The binder, a nanobody, covered a surface of strands and loops on a CENP-V/GFA domain-containing protein from Hypocreomycetidae. The strands offered mostly hydrophobic side chains, while the loops carried many polar and charged ones. All structures and binding outcomes here were computed, and only experiments could confirm them.

Target sequence: MNARCQCGSVSFKTPLPEPLALYICHCTECRKQTGSAFGTSAIFPHFKLPETENLSCYARPTASGQTLYCYFCRNCGTRLIHMTPSKNVLSVKGGCIEGLDWTKAIHIWTKSAMVPIPEGSEAHSERSSSVDLGQTQELLD

Starting nanobody: QLQLVESGGGLVQAGGSMRLSCAASRNIGYMIMGWHRQAPGKQRELVAKIEFDDTDYADSVKGRFTISRDNTKNTVYLQMNSLKVEDTAVYYCAAYDQAIDIDYWGQGTQVTVSS

Computed backbone of the complex, before any changes:
């Protein structure tokens, strides 16, 4: 699939013809990250990141004590990729990819949702894993 | 909600073989899939897990059990060979969605190994 930032300075192809999964995250961190009602993420296997000077990284700690690497375009600020080395998948920000089927999206952190959740969608109020790492989604936000 | 449905359990004699199946209601190819078991009066224990092509096994089943999956069918398998009476347990399929840190569990299937 083709992905690009708003200005086009960072452009790449995803490693698969469709994502492994598609998420809409309603957590407060995703709302701040996007300046909007929610964040969007298309999940892919790890792949070689675009080799360009226009791809910058914002690194931050997560609630679990891991480092989240947030890649964005230096020129236009568009967030493109989230990655942490401890996970075997990465997130490409869904608004940057052409041709996604958003009817397949899984809604997470719906307890903080600012908009209605579509009827029949898989939805999770918050994390329920036995590896509970706090109240935030670590890969997506 | 992701649903996991186990099948293939039942009664088998010691030294026998059995294959468990876990059918998922959607794509599980990126998840860490596992089989856990719980014997009467014991804690639930991890038996086998698979993450893409990487497999890992509890020492008690290594060399006898094989975990595999068919992503075109959204199904995970546990091939159990050389079964022992101590393998008697309820076997649970589990999925860990590492993108969102959520666990999913099946209802379990009973495996009984008789001497």
């Amino acid at each position: 699939m083709n992905a690009r930032c708003q200005c086009g300075s960072v452009s790449f192809k995803t490693p698969l013809p469709e994502p492994l999964a598609l998420y809409i995250c309603h957590c407060t961190e995703c709302r701040k990250q996007t300046g909007s009602a929610f964040g969007t993420s298309a999940i892919f296997p790890h792949f070689k990141l675009p080799e360009t000077e226009n791809l910058s990284c914002y690194a931050r700690p997560t609630a679990s004590g891991q480092t989240l690497y947030c890649y964005f375009c230096r020129n236009c600020g568009t967030r493109l990729i989230h990655m942490t080395p401890s996970k075997n998948v990465l997130s490409v920000k869904g608004g940057c990819i052409e041709g996604l089927d958003w009817t397949k999206a899984i809604h997470i952190w719906t307890k903080s949702a600012m908009v209605p959740i579509p009827e029949g969608s898989e939805a999770h109020s918050e994390r329920s894993s036995s590896v509970d790492l706090g109240q935030t989604q670590e890969l997506l936000d | 909600q992701l649903q996991l449905v186990e099948s293939g359990g039942g009664l088998v004699q010691a030294g026998g073989s059995m294959r468990l199946s876990c059918a998922a209601s959607r794509n599980i190819g990126y998840m860490i899939m596992g089989w856990h078991r719980q014997a009467p009066g014991k804690q639930r224990e991890l038996v086998a897990k698979i993450e893409f092509d990487d497999t890992d096994y509890a020492d008690s089943v290594k060399g006898r059990f094989t975990i595999s999956r068919d992503n075109t069918k959204n199904t995970v398998y546990l091939q159990m060979n050389s079964l022992k009476v101590e393998d008697t347990a309820v076997y649970y399929c589990a999925a860990y969605d590492q993108a969102i840190d959520i666990d999913y569990w099946g209802q379990g299937t009973q495996v009984t190994v008789s001497s």

Numbering is sequential along each chain and follows no antibody scheme. At the start, the nanobody's CDR1 loop reached target Leu20, Ala21, Tyr23 and Glu122, CDR2 met target Asn88, and CDR3 spanned both strands and loops. Each mutant was made from the running best, initially the starting nanobody, and compared with it.

## Asp101→Phe

The CDR3 swap Asp101→Phe weakened predicted binding. The aspartate had formed salt bridges with target Lys87 and Arg127, although it also lay near the like-charged Glu138. The mutant could not be placed reliably on the target. Losing the bridges probably outweighed any relief from repulsion.

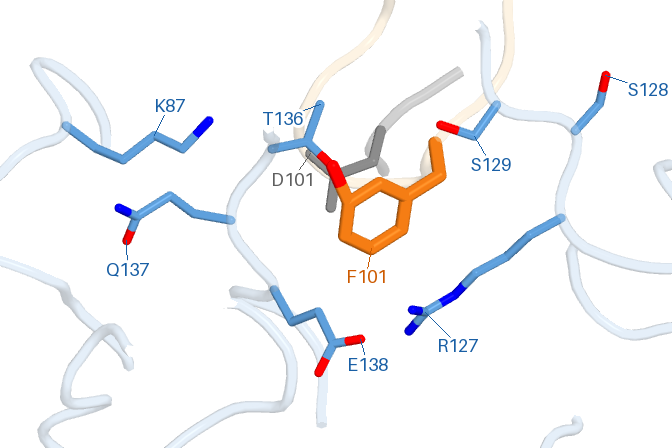
Asp101→Phe, with the old side chain in gray, the new one in orange, and target residues including Lys87, Arg127 and Glu138 in blue. Each close-up shows one of several predicted models, with close polar atoms joined by dashes; only those that persist from model to model count as bonds in the text.

## Tyr104→Thr

With Tyr104→Thr, at the end of CDR3, predicted binding stayed about the same, and the swap was not kept. Tyrosine had hydrogen-bonded to target Glu122 and His124 and rested against the histidine, whereas threonine made no lasting contact. New contacts, from binder Ile100 to target Leu140 and from binder Asp101 to the backbone of target Glu138, may have compensated.

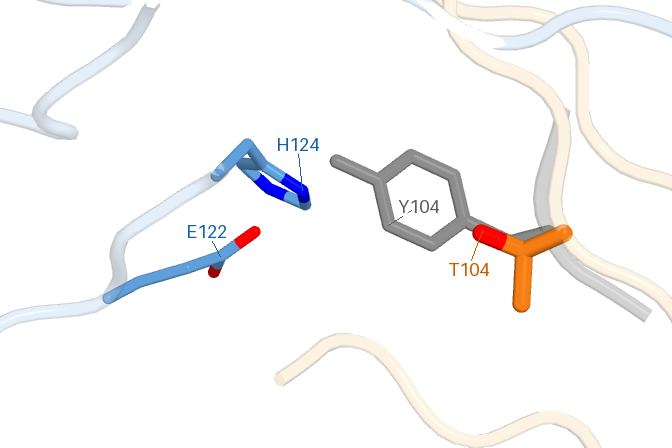
Tyr104→Thr beside target Glu122 and His124.

## Tyr30→Phe and Glu51→Ser

The mutant combining Tyr30→Phe in CDR1 with Glu51→Ser in CDR2 came out ahead in the prediction and became the running best. Phenylalanine still lay against target Leu20 and Ala21 but gave up the hydrogen bond to Tyr23. Serine lost the glutamate's hydrogen bond and packing with target Asn88. CDR3 contacts also changed, with gains at target Arg127 and Ser128 and the loss of the Lys87 salt bridge. A plain ring may suit the hydrophobic patch, but neither swap could be credited alone.

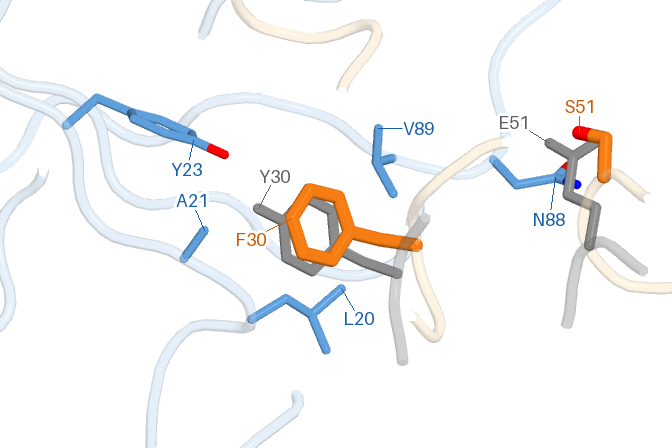
Tyr30→Phe and Glu51→Ser with target Leu20, Ala21, Tyr23 and Asn88.

## Ile102→Val

Predicted binding was weaker after Ile102→Val in CDR3. Isoleucine had touched both target His124 and Arg127, while valine, a carbon smaller, reached only His124. Binder framework residues His36 and Lys49 also lost contact with target Leu133. Side-chain reach seemed to matter here.

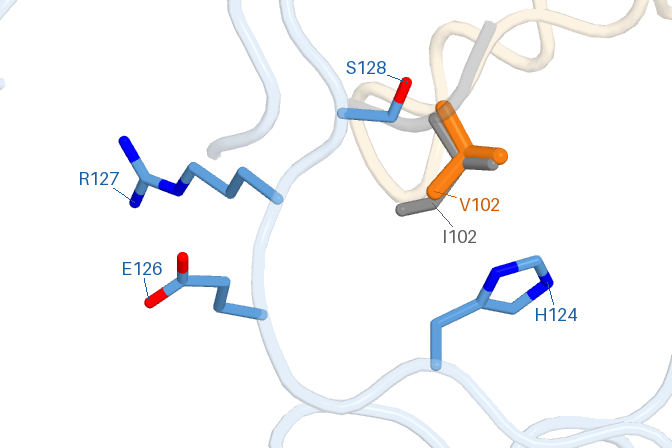
Ile102→Val near target His124 and Arg127.

## Tyr104→His

Tyr104→His finished about level in the prediction and was set aside. The smaller ring only grazed target Glu122 and His124, without the tyrosine's hydrogen bonds, while binder Asp101 regained its salt bridge to target Lys87. As with threonine, the tyrosine's contacts appeared dispensable or easily offset.

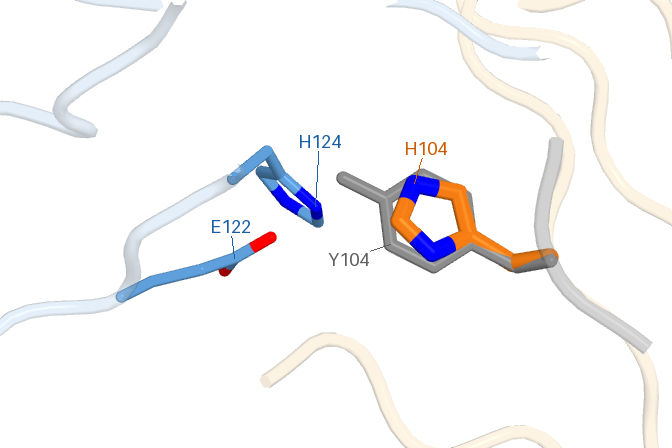
Tyr104→His next to target Glu122 and His124.

## Ile100→Pro

Ile100→Pro, in the middle of CDR3, came out far behind in the prediction. Isoleucine had nestled against Tyr23 and Ile108 on the target's strands, and no dependable complex emerged with proline. Proline has less reach, lacks a backbone NH and restricts the chain, so it may have disturbed both the packing and the loop's shape.

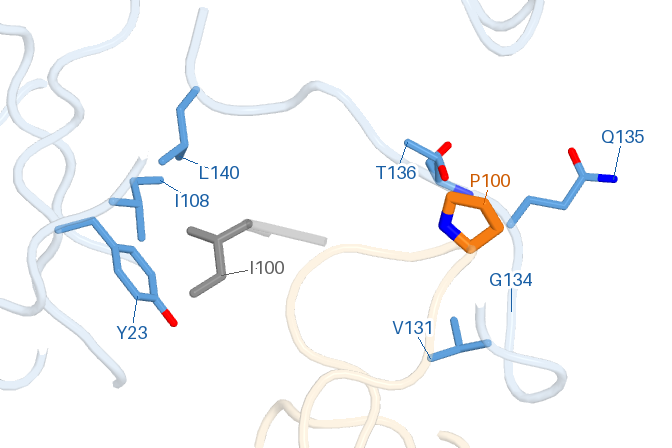
Ile100→Pro laid onto the earlier design's pose, near target Tyr23 and Ile108.

## Phe30→Asp

In CDR1, Phe30→Asp made predicted binding much weaker. The ring had covered target Leu20 and Ala21, and the mutant had no convincing bound position. Those nonpolar side chains offer a carboxylate nothing in exchange for the water it sheds, which probably explains why tyrosine and phenylalanine fitted better.

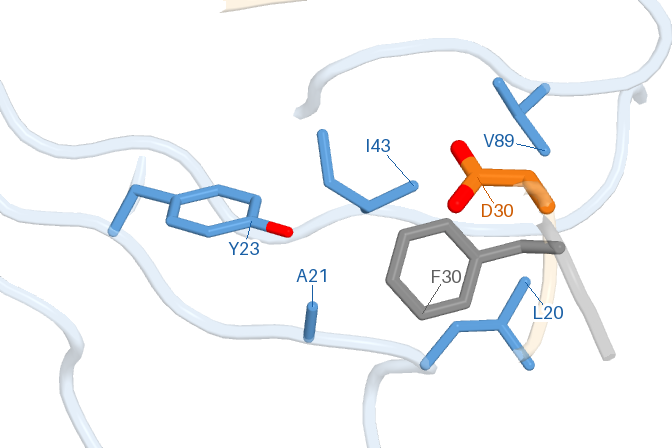
Phe30→Asp overlaid on the earlier design's pose, with target Leu20, Ala21 and Tyr23.

## Ile102→Pro

The Ile102→Pro mutant fell far behind the running best in the prediction. Isoleucine had leaned on target His124 and Arg127, but with proline the nanobody's placement became uncertain. The loss exceeded that with the similarly sized valine, suggesting that constraining the CDR3 backbone added to the cost of shortening the side chain.

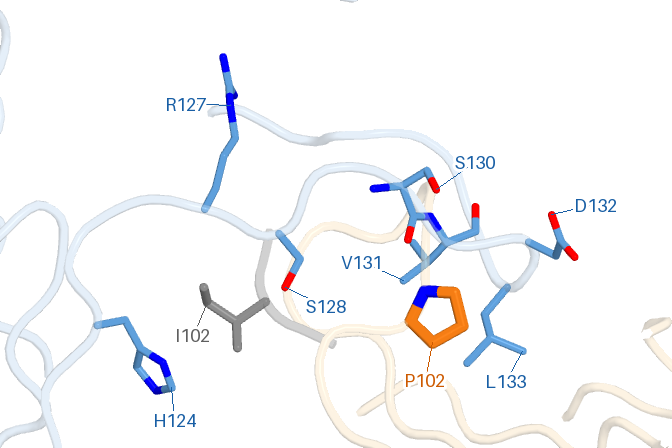
Ile102→Pro superimposed on the earlier design's pose, beside target His124, Arg127 and Ser128.

## Ala99→Phe and Asp103→Leu

Together, the CDR3 swaps Ala99→Phe and Asp103→Leu left predicted binding essentially unchanged, and neither was kept. Alanine had touched target Ile43, and phenylalanine added Tyr23, Val89 and Leu139. Leucine retained the backbone hydrogen bond to target Ser128 and the contact with Val131 but lost the aspartate's side-chain bond to Ser128. Binder Phe52 also lost contact with target Asn88. Gains and losses may have cancelled.

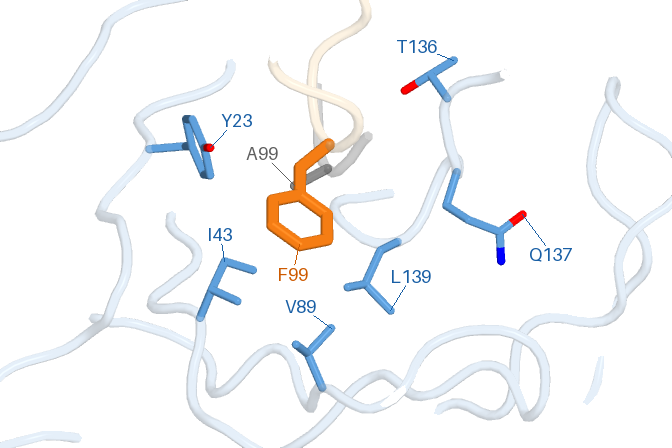
Ala99→Phe among target Tyr23, Ile43, Val89 and Leu139.

## Ala94→Met

At the base of CDR3, Ala94→Met made little difference to predicted binding, and the running best stood. Methionine settled against target Leu133, which alanine had only brushed, but binder His36 and Lys49 lost their contacts with that same leucine. The swap apparently traded one way of covering it for another.

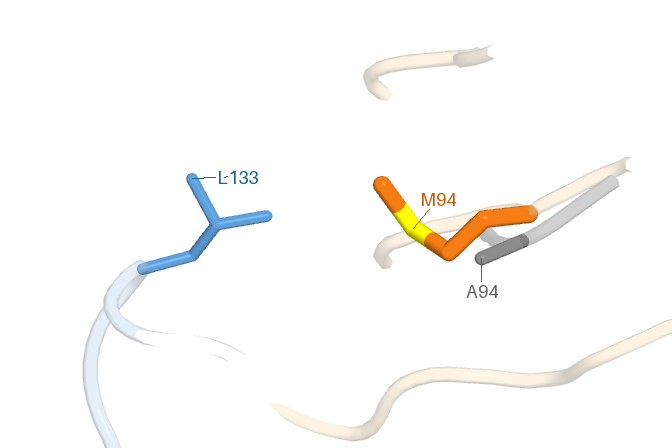
Ala94→Met facing target Leu133.

## Ile102→Arg

Predicted binding was stronger with Ile102→Arg, which was carried forward. Isoleucine had offered only packing, against target His124 and Arg127. Arginine lay along target His124 and Ser128 and hydrogen-bonded to His124 and the Glu126 backbone. A long side chain tipped with hydrogen-bond donors plausibly suited this polar loop, even without a salt bridge. Elsewhere, binder Ser51 and Gln98 gained hydrogen bonds to target Asn88, while the CDR3 backbone lost bonds to target Ser128.

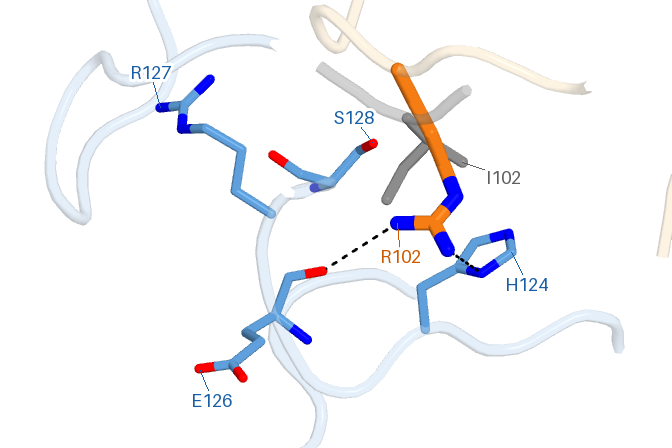
Ile102→Arg alongside target His124, Glu126, Arg127 and Ser128.

## Ala99→Tyr

Ala99→Tyr gave much weaker predicted binding. In the running best, alanine sat against target Tyr23 and Ile43, and the mutant yielded no trustworthy arrangement. Bulk alone was a doubtful explanation, since phenylalanine had been tolerated. The hydroxyl may have been hard to accommodate, although the phenylalanine mutant also differed at binder positions 102 and 103.

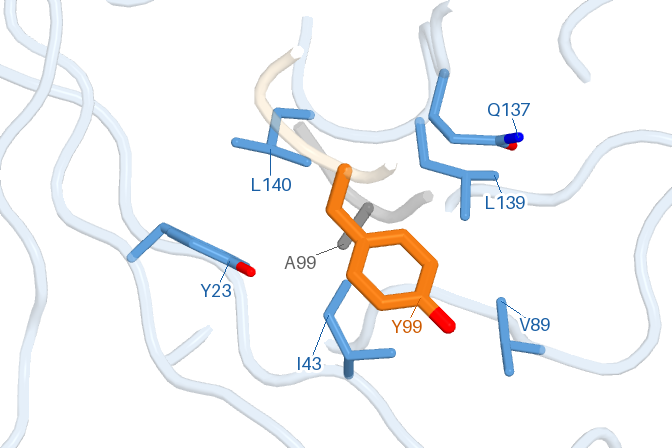
Ala99→Tyr with target Tyr23, Ile43 and Val89.

## Arg26→Thr

The CDR1 swap Arg26→Thr put the mutant far behind in the prediction. Arginine had formed a salt bridge with target Glu122, which a short, neutral threonine cannot reproduce. No reliable binding mode was found, suggesting that this charge pair helped anchor the nanobody.

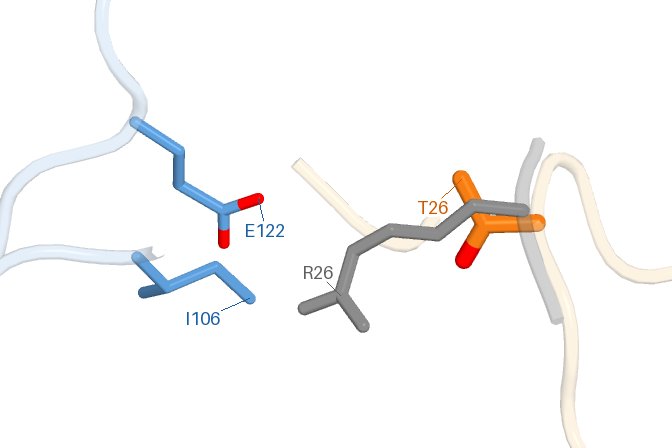
Arg26→Thr near target Ile106 and Glu122.

## Ser51→Asp

With Ser51→Asp in CDR2, the mutant came out ahead in the prediction and took over as the running best. Serine had by now formed a hydrogen bond to target Asn88, and aspartate both bonded to and packed against that residue. Binder Asn27 gained a hydrogen bond to the backbone of target Leu20, while binder Tyr104 lost its bond to target Glu122. A snugger fit at Asn88 may have helped. The original glutamate had made similar contacts, however, and the two acids were never compared directly.

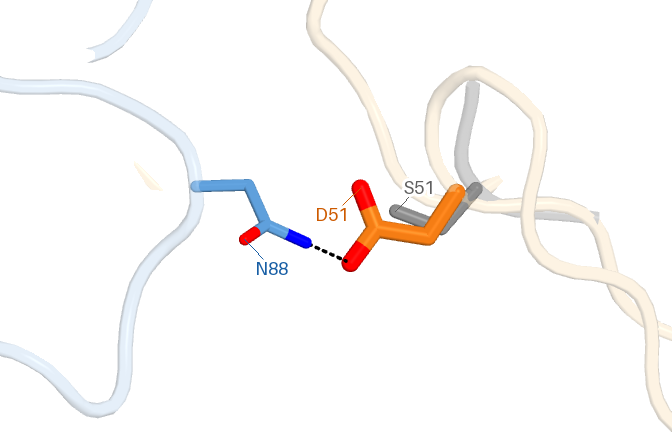
Ser51→Asp beside target Asn88.

## Ile100→His and Arg102→Ser

Pairing Ile100→His with Arg102→Ser in CDR3 led to weaker predicted binding. Histidine preserved the contacts with target Tyr23 and Ile108 but not Leu140. Serine touched target Ser128 and bonded to its backbone, giving up the arginine's bonds to His124 and Glu126. New backbone hydrogen bonds from neighbouring binder residues apparently did not compensate, and either swap or both could have caused the loss.

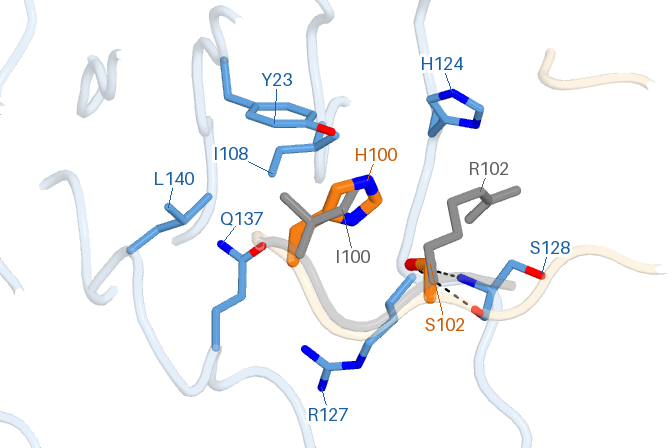
Ile100→His and Arg102→Ser with target Tyr23, Ile108, His124, Ser128 and Leu140.

## Phe52→Lys

Phe52→Lys in CDR2 came out behind in the prediction. The ring had rested on target Asn88 and Val89, whereas lysine scarcely reached Asn88. Neighbouring binder Asp51 also lost its packing there. Despite some new contacts elsewhere, a flexible, charged chain seemed a poor substitute for a broad nonpolar face.

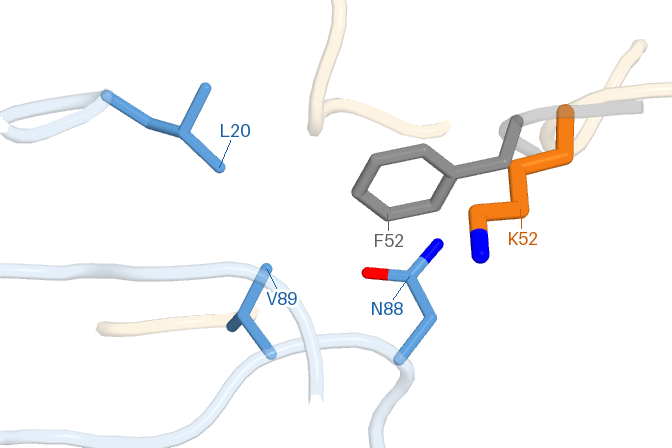
Phe52→Lys near target Leu20, Asn88 and Val89.

## The overall best

The best design carried Tyr30→Phe, Glu51→Asp (by way of serine) and Ile102→Arg. Its predicted binding was far stronger than that of the starting nanobody, and its interface was modelled with moderate confidence.

Final nanobody: QLQLVESGGGLVQAGGSMRLSCAASRNIGFMIMGWHRQAPGKQRELVAKIDFDDTDYADSVKGRFTISRDNTKNTVYLQMNSLKVEDTAVYYCAAYDQAIDRDYWGQGTQVTVSS

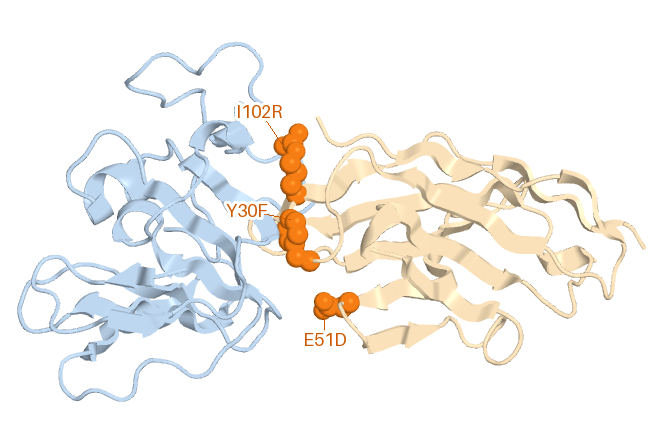
The whole final complex, with the target in pale blue, the binder in pale orange and the side chains that differ from the start as orange spheres.

## What the target wants

Over the target's strands, the predictions favored hydrophobic binder side chains: Phe30 on target Leu20 and Ala21, and Ile100 on target Tyr23 and Ile108. At the loops they favored complementary charges, with binder Arg26 facing target Glu122 and binder Asp101 facing target Lys87 and Arg127. Binder position 102 did best with a long hydrogen-bond donor reaching target His124 and the Glu126 backbone. Around target Asn88 and Val89, the preferred pair was a hydrogen-bonding aspartate at binder position 51 and an aromatic ring at 52.

Binder positions 94 and 104 tolerated the swaps tried, so adding or removing a local contact did not necessarily change predicted binding. The predictions disfavored proline at binder positions 100 and 102, shorter side chains at 102, aspartate at 30, lysine at 52, tyrosine at 99, and removal of the charges at 26 and 101.